# Designing a minibinder against a Streptomyces SUKH-3 immunity protein

The target is the SUKH-3 immunity protein of a Streptomyces toxin-antitoxin system.

Target sequence: MTKDQGRPEWLDVLERCGLRVLETAVPQEAPPVNTAIYSVTGFEVEPVAVIPASSPRAADELDEKWHHCASTSALYGDKGEFLILPPLSGGSEIGWVAVTDPVGEHLPSRIAAVTGSPEFLAVSMDGHHLCAASAEEDDHWVVRHEFS

Starting binder: SVRERIRRALLEVAEEAIQRFKDRGDPNLERKKEIIAALVEYILEAALEEVRKLLREGKKPREEVERELVEMSGKLLDKLIRFFNPP

Computed backbone of the complex, before any changes:
């Protein structure tokens, strides 16, 4: 039974984004956090979608492109579960958190509404499929990566 | 040298980020300084490898390649700091 005193900030943030945090243990197959962050950054990263930040539909397009990436890369488990790196200060120290998204749409925008940025990393429960959103200087990117 | 130029650009970004954490009274300042130091070394080596790769390809003048990687390195550090320490 979870104590009701001093809920972690990361839990509150994820729930305010509309995510349901699972008590599921993080699978052993999950990639190291550093490995995942480096896979979506670096000089050789090629995004699967680039959305100009100046577009009047930039947020909607990012939501649509990220959702397409998630849907076509097998991000979601059988019950819709995936791993997210909490998108807040210290999130890389917390590590992966298993969640579902009962809202089912507009995840980058919901994260931006809570945190001020649509940036986040998500990985499938089997550890193989990564979908990320990032805010670049003039663009938003969707990045896909496959771990062996 | 291009190594010195890249390192200087990275240290400027690192110092600004560390100062922002310091100004906020961040309770994890020493840990964040350790993370940023590791990122500087990672980016420096990755950028030098990218410079060597682009020079081997021979499609751009050396000065252009070096200037681009100096700029890109600083931007990459800002990005990695965001992913390791989001707002």
């Amino acid at each position: 039974m979870t104590k009701d005193q001093g809920r972690p900030e990361w839990l509150d943030v994820l729930e305010r984004c509309g995510l349901r945090v699972l008590e599921t243990a993080v699978p052993q197959e999950a990639p190291p956090v550093n490995t995942a962050i480096y896979s979506v950054t670096g000089f050789e990263v090629e995004p699967v979608a680039v959305i100009p930040a100046s577009s009047p539909r930039a947020a909607d397009e990012l939501d649509e492109k990220w959702h397409h990436c998630a849907s076509t890369s097998a991000l979601y488990g059988d019950k819709g579960e995936f791993l997210i790196l909490p998108p807040l200060s210290g999130g890389s120290e917390i590590g992966w958190v298993a969640v579902t998204d009962p809202v089912g749409e507009h995840l980058p925008s919901r994260i931006a509404a809570v945190t001020g940025s649509p940036e986040f990393l998500a990985v499938s429960m089997d550890g193989h499929h990564l979908c990320a959103a990032s805010a670049e200087e003039d663009d938003h990117w969707v990045v896909r990566h496959e771990f062996s | 040298s291009v190594r010195e130029r890249i390192r200087r650009a990275l240290l400027e970004v690192a110092e600004e980020a560390i100062q922002r954490f310091k100004d906020r009274g961040d309770p994890n300042l020493e840990r964040k300084k350790e993370i940023i130091a590791a990122l500087v070394e990672y980016i420096l080596e990755a950028a030098l490898e990218e410079v060597r790769k682009l020079l081997r390809e021979g499609k751009k003048p050396r000065e252009e390649v070096e200037r681009e990687l100096v700029e890109m390195s600083g931007k990459l550090l800002d990005k990695l700091i965001r992913f390791f320490n989001p707002p």

All structures and binding outcomes here are computed predictions, not measurements.

## The helical face and the loop beyond it

What happens when the binder's Ala46, resting on target Phe43, becomes Met, and its Asn85, grazing target Ser89, becomes Tyr? Predicted affinity is about the same, so the starting design remains the current lead. Met46 still meets that ring and Tyr85 only brushes target Ser89 and Ser92, so the added bulk seems to find little new surface.

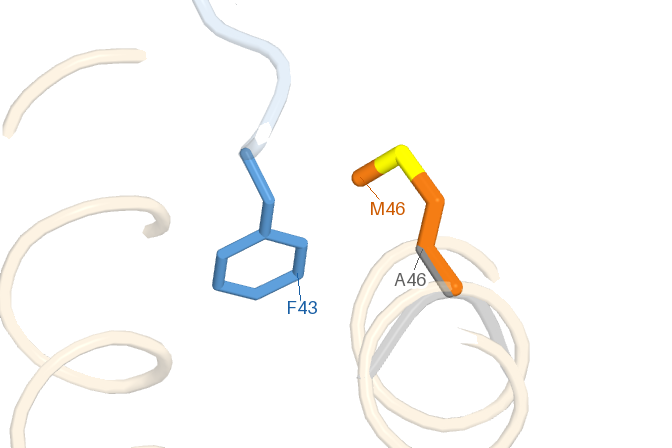
Ala46 to Met beside target Phe43, with the old side chain gray, the new one orange and the target blue. These views use one predicted model apiece and draw its polar contacts as dashes; the description keeps to bonds found in a majority of the models.

What about Lys79 to Trp with Pro86 to Trp? Lys79 lies against target Thr41, forms a salt bridge with target Glu136 and hydrogen-bonds to the backbone of target Val40. Pro86 sits on the target's Pro87, Leu88 and Ser89, sharing a backbone hydrogen bond with the serine. The candidate is predicted to bind worse. It has no reliable placement, and this pairing cannot separate the mutations' effects.

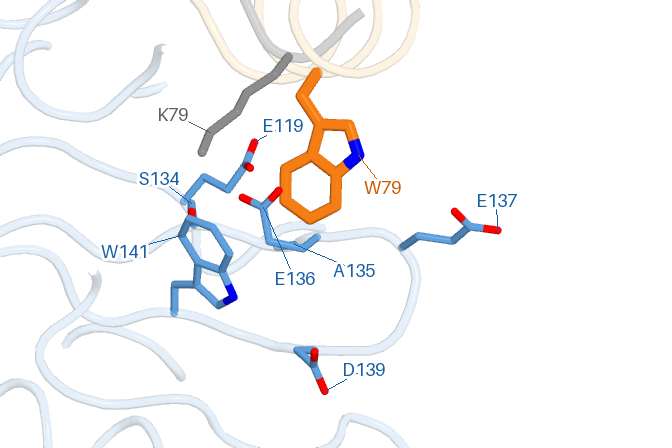
Lys79 to Trp, overlaid on the earlier pose near target Glu119, Glu136 and Trp141.

Can Tyr42 to Met replace the binder ring that leans on target Tyr38? The calculation disfavors it and leaves the binding geometry uncertain. A flexible chain may be a poor substitute for contact between aromatic rings.

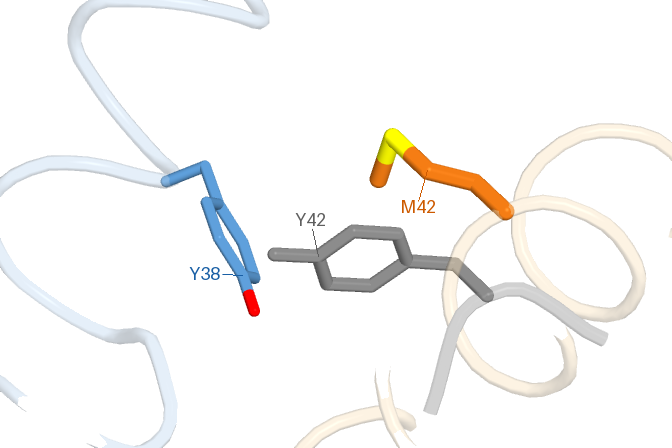
Tyr42 to Met beside target Tyr38.

How does Lys79 to Trp fare alone, at the position touching target Val40, Thr41 and Glu136? Predicted affinity is far lower, and no dependable complex emerges. Tryptophan cannot keep the salt bridge and is probably ill suited to this acidic patch.

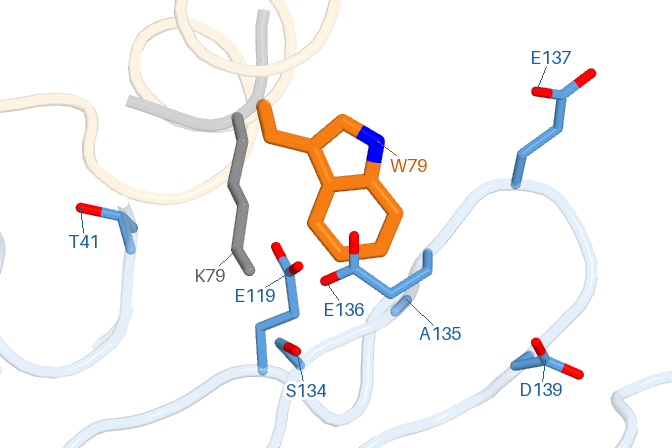
Lys79 to Trp, overlaid on the earlier pose near target Thr41, Glu136 and Glu137.

What does Phe84 to Val do? Phe84 nestles among the target's Asn34, Ile37, Tyr38 and Ser92, with its backbone hydrogen-bonded to that serine. The result is a large predicted loss. The binder's position becomes uncertain, plausibly because valine is too short to span this surface.

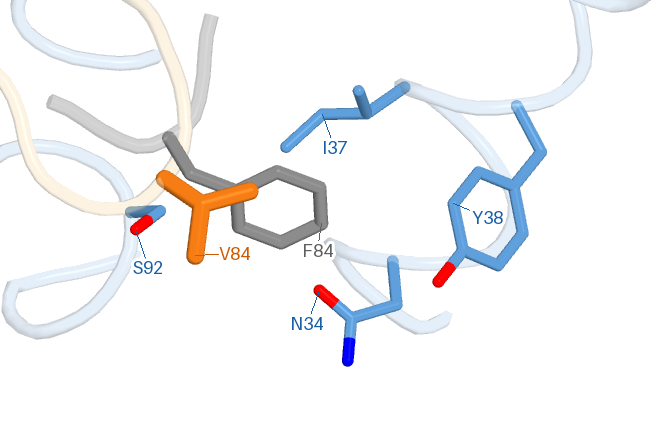
Phe84 to Val among target Asn34, Ile37, Tyr38 and Ser92.

## Around target Glu93 and Phe43

Does Arg31 to Lys matter to the salt bridge with target Glu93? Predicted binding is essentially unchanged, and the current lead keeps Arg31. Lysine preserves the bridge, while binder Phe83 picks up contact with target Glu119. Either positive side chain appears to serve.

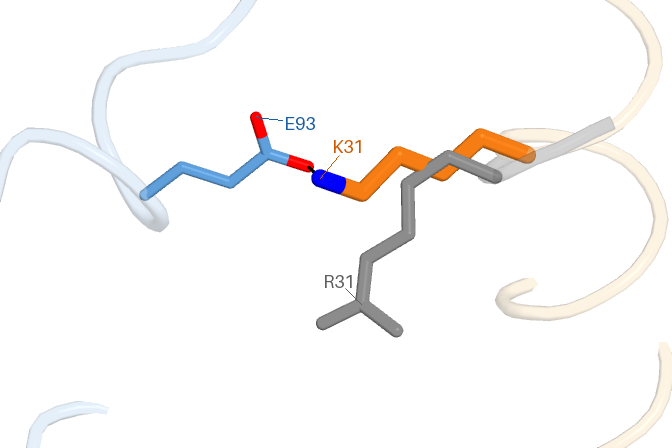
Arg31 to Lys beside target Glu93.

What follows from Glu50 to Asp with Asn85 to His? Glu50 rests on target Phe43, near the like charge of target Glu44, and Asn85 skims target Ser89. The modelled interface deteriorates sharply, with no trustworthy arrangement to inspect. Aspartate might lose the ring contact while retaining the repulsion, but the histidine could also be responsible.

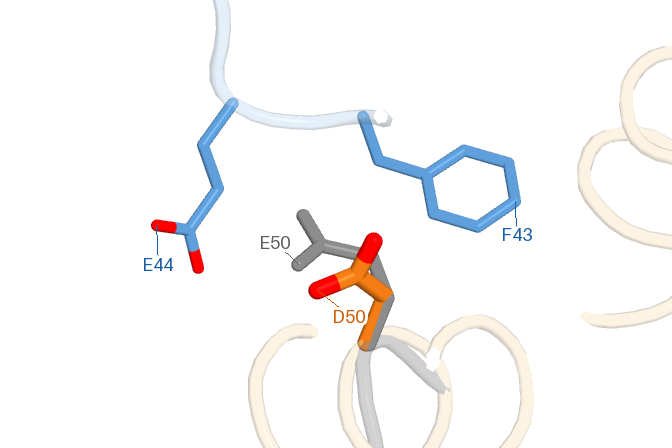
Glu50 to Asp, overlaid on the earlier pose near target Phe43 and Glu44.

How does Leu69 to Trp affect another contact with target Phe43? This candidate is predicted to bind worse and cannot be placed with confidence. Tryptophan may crowd a ring already surrounded by binder side chains.

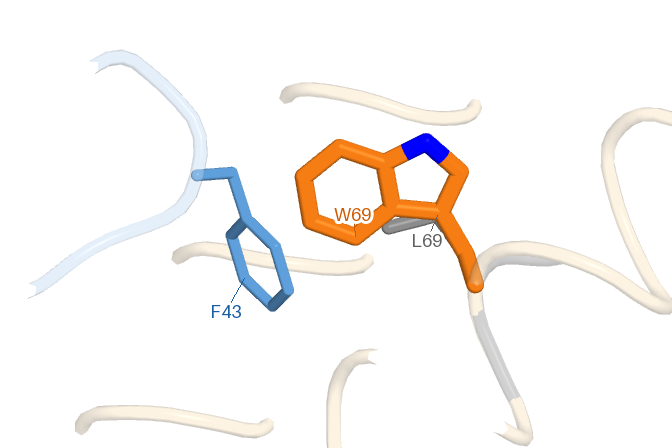
Leu69 to Trp, overlaid on the earlier pose beside target Phe43.

## The target's Ser89 loop and Thr41 helix

What if Pro86 to Gly replaces the binder residue lying along target Pro87, Leu88 and Ser89? The modelled interface improves, and this becomes the current lead. Gly86 merely brushes target Ser89, without the backbone hydrogen bond. Binder Phe83 trades target Val40 for target Glu119, and binder Phe84 stops pressing on target Ser92. These contacts do not explain the gain, though glycine may let the binder's tail relax.

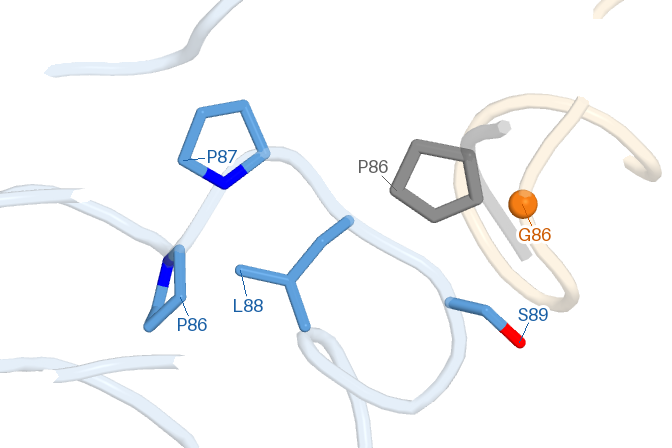
Binder Pro86 to Gly beside the target's Pro86, Pro87, Leu88 and Ser89.

How do Leu39 to Met and Leu80 to Lys perform together? Both leucines touch target Tyr38, and Leu80 also meets target Thr41. Predicted affinity is much higher, and both mutations enter the current lead.

Met39 only grazes target Tyr38. Lys80 lies along target Ile37, Tyr38 and Thr41 and hydrogen-bonds to that threonine's side chain and backbone. Binder Ile43, Leu76 and Phe83 gain contact with target Phe43, Gly42 and Val40, respectively. Lysine's greasy stem and polar tip plausibly suit this helix end, although the pair alone cannot assign credit.

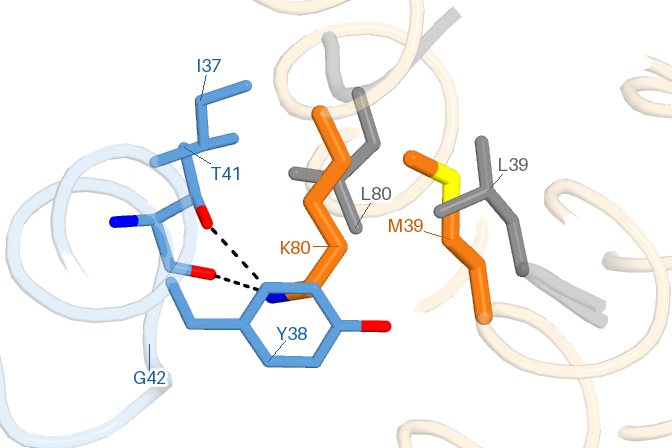
Leu80 to Lys and Leu39 to Met near target Ile37, Tyr38, Thr41 and Gly42.

What comes of Asn85 to Leu, now that Asn85 shares a backbone hydrogen bond with target Ser89? The calculation strongly disfavors it. Leu85 still bonds to that serine, and binder Phe84 shifts from target Ser92 toward target Asn34 and Tyr38. However, binder Lys80 loses its bond to the backbone of target Thr41, and binder Pro87 leaves target Ser117. The mutation seems to unsettle its neighbors.

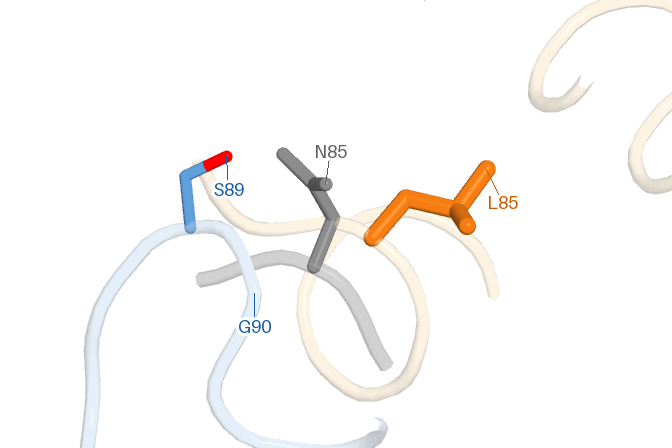
Asn85 to Leu beside target Ser89 and Gly90.

What does Lys80 to Leu show about the lysine's contacts with target Ile37, Tyr38 and Thr41? With Met39 retained, the candidate is predicted to bind far worse. Leucine touches target Tyr38 and Thr41 but cannot make the lysine's hydrogen bonds, and the bond between binder Asn85 and target Ser89 also disappears. This points to Lys80 as the main source of the earlier gain, probably through its polar tip.

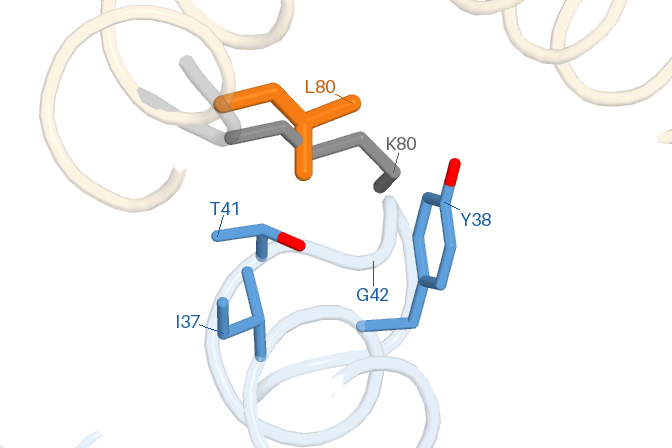
Lys80 to Leu near target Ile37, Tyr38, Thr41 and Gly42.

## The hydrophobic patches and their charged borders

What is the effect of Arg31 to Asp with Phe83 to Val? Arg31 pairs with target Glu93, while Phe83 sits among the target's Ile37, Val40, Thr41, Glu119, Phe120, Leu121 and Ser134. A large predicted loss follows, with no convincing bound structure. Charge repulsion and an underfilled pocket are both plausible, but neither is tested alone.

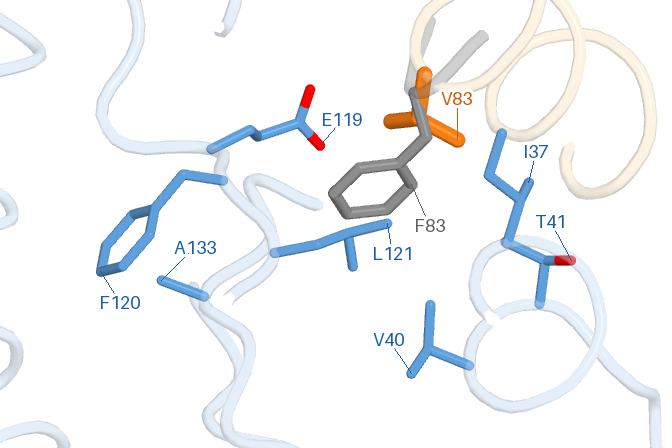
Phe83 to Val, overlaid on the earlier pose near target Ile37, Val40, Phe120 and Leu121.

How does Leu69 to Val fare against target Phe43, which the leucine touches? It is favored by the calculation and joins the current lead. Valine keeps the same contact, so the contacts offer no explanation. Together with the tryptophan result, this suggests that space here suits a compact side chain.

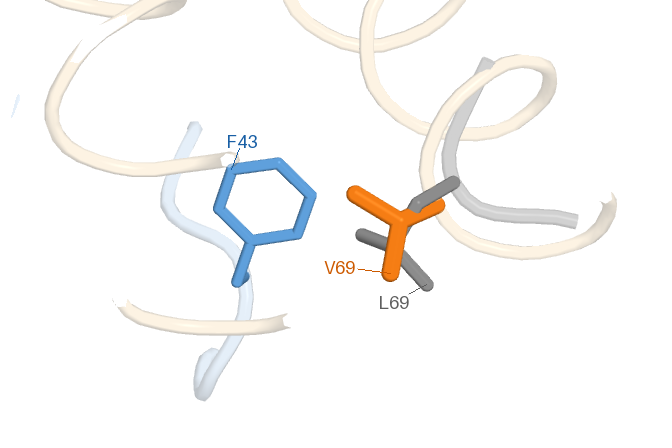
Leu69 to Val beside target Phe43.

Does Met39 to Leu make a difference, when the methionine scarcely reaches target Tyr38? Predicted affinity is lower, so Met39 stays. Leucine sits more fully on that ring, and binder Lys79 and Phe84 gain contacts. Meanwhile, binder Leu76, Lys80 and Phe83 lose touch with target Thr41, Ile37 and Val40, respectively. A closer local fit may shift the neighboring helix unfavorably in this background.

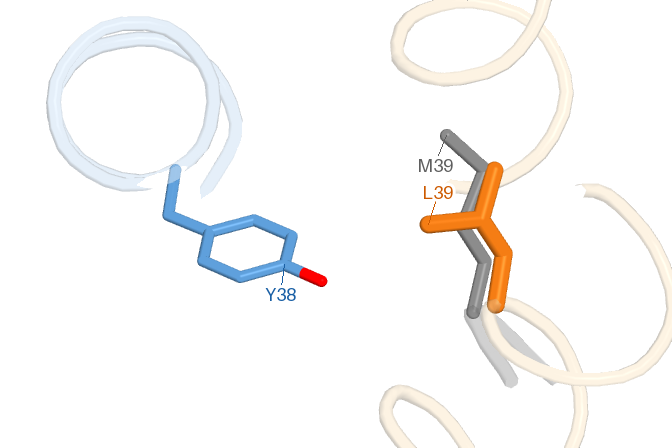
Met39 to Leu beside target Tyr38.

What about Arg31 to Tyr with Ser73 to Met? Arg31 forms its salt bridge with target Glu93, and Ser73 lightly touches target Phe43. The modelled interface deteriorates greatly, and the binding mode is unresolved. Either the lost charge pair or crowding near the target ring could contribute.

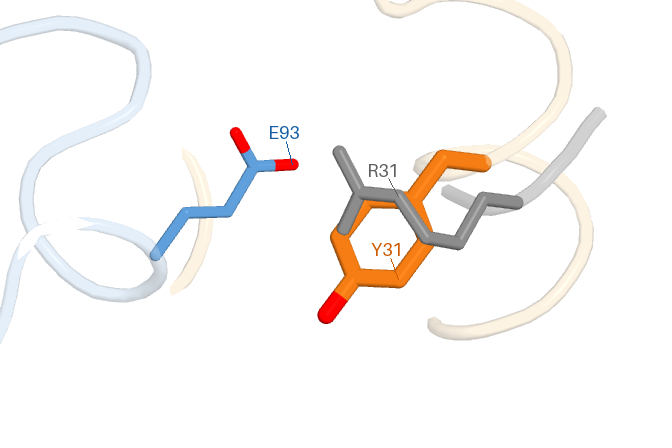
Arg31 to Tyr beside target Glu93.

What happens when Ile43 to Gln makes a binder residue resting on target Phe43 polar? The prediction hardly moves, and the current lead is unchanged. Gln43 only skims target Thr41 and Phe43, while binder Met39 settles onto target Tyr38, perhaps compensating.

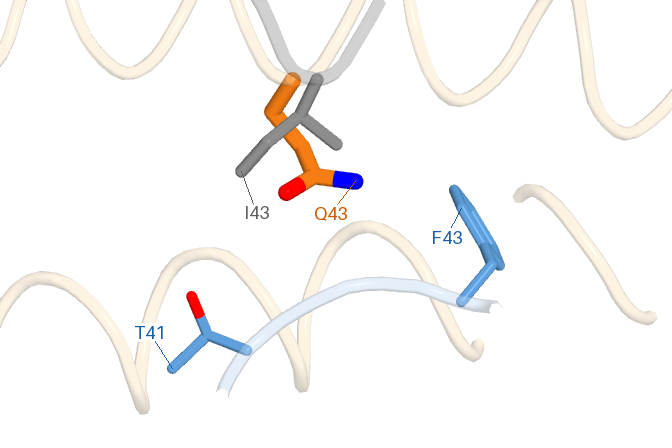
Binder Ile43 to Gln near target Thr41 and Phe43.

How do Met39 to Leu and Ile43 to Gln behave in combination, replacing a faint contact with target Tyr38 and a fuller one with target Phe43? The candidate is predicted to bind better and becomes the current lead.

Both new residues only brush their respective rings. Binder Phe84 gains target Asn34, Ile37 and Tyr38, while binder Ala46, Lys80 and Phe83 lose target Phe43, Ile37 and Val40, respectively. Neither mutation helps alone, so the benefit appears to depend on their pairing, possibly through better seating of Phe84.

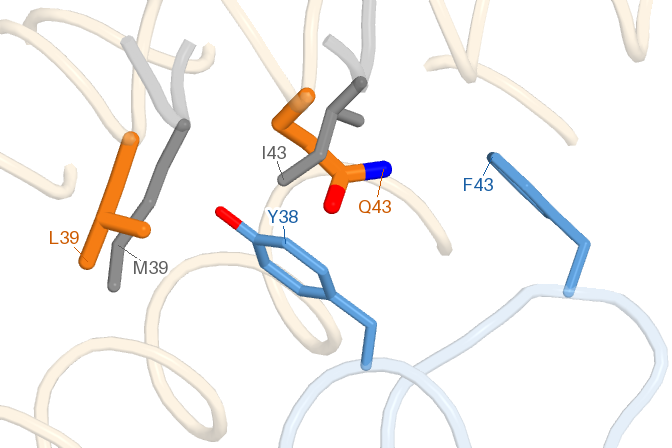
Ile43 to Gln and Met39 to Leu near target Tyr38 and Phe43.

What results from Lys79 to Ile with Phe83 to Lys? Lys79 touches target Thr41 and pairs with target Glu136, while Phe83 occupies the pocket around target Ile37, Phe120 and Leu121. Predicted affinity falls steeply, and no reliable complex is obtained. Removing a salt bridge and putting a charge in a largely nonpolar pocket may both be costly.

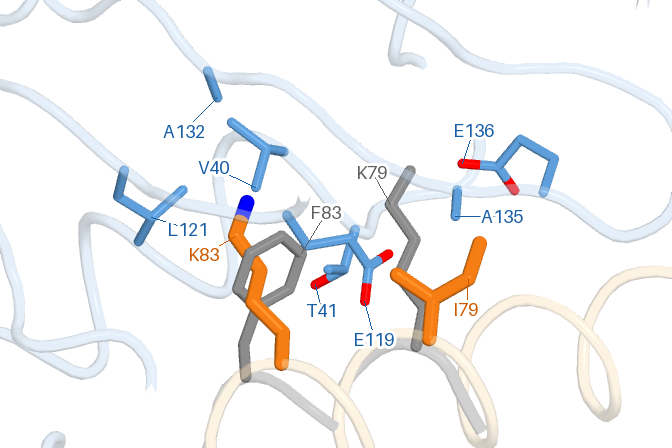
Phe83 to Lys and Lys79 to Ile, overlaid on the earlier pose near target Thr41, Leu121 and Glu136.

## The whole interface

The best design carries Ile43 to Gln, Leu69 to Val, Leu80 to Lys and Pro86 to Gly, with position 39 back at leucine. It is predicted to bind far better than the start, and its interface is modelled with confidence.

Final binder: SVRERIRRALLEVAEEAIQRFKDRGDPNLERKKEIIAALVEYQLEAALEEVRKLLREGKKPREEVEREVVEMSGKLLDKKIRFFNGP

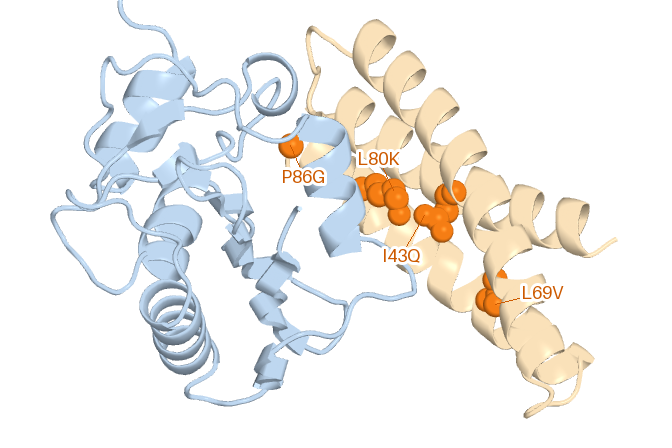
The final complex, with the target pale blue, the binder pale orange and side chains that differ from the start as orange spheres.

The predictions favor aromatic rings at binder positions 83 and 84, the first against target Ile37, Phe120 and Leu121, the second against target Asn34, Ile37 and Tyr38. Only Phe84 is tested alone. They also favor Tyr42 on target Tyr38, and strongly favor Lys80 hydrogen-bonded to target Thr41.

Positive side chains suit the acidic border, where binder positions 31, 75, 79 and 82 pair with target Glu93, Glu137, Glu136 and Glu119, respectively. The calculation prefers compact Val69 beside target Phe43, and Asn85 followed by flexible Gly86 near target Ser89. Leu39 is favored over methionine when Gln43 accompanies it, but not with Ile43.

The predictions argue against tryptophan at 69 or 79, methionine at 42, valine at 84 and leucine at 85. Paired mutations also caution against giving up the ring at 83 or the positive charge at 31.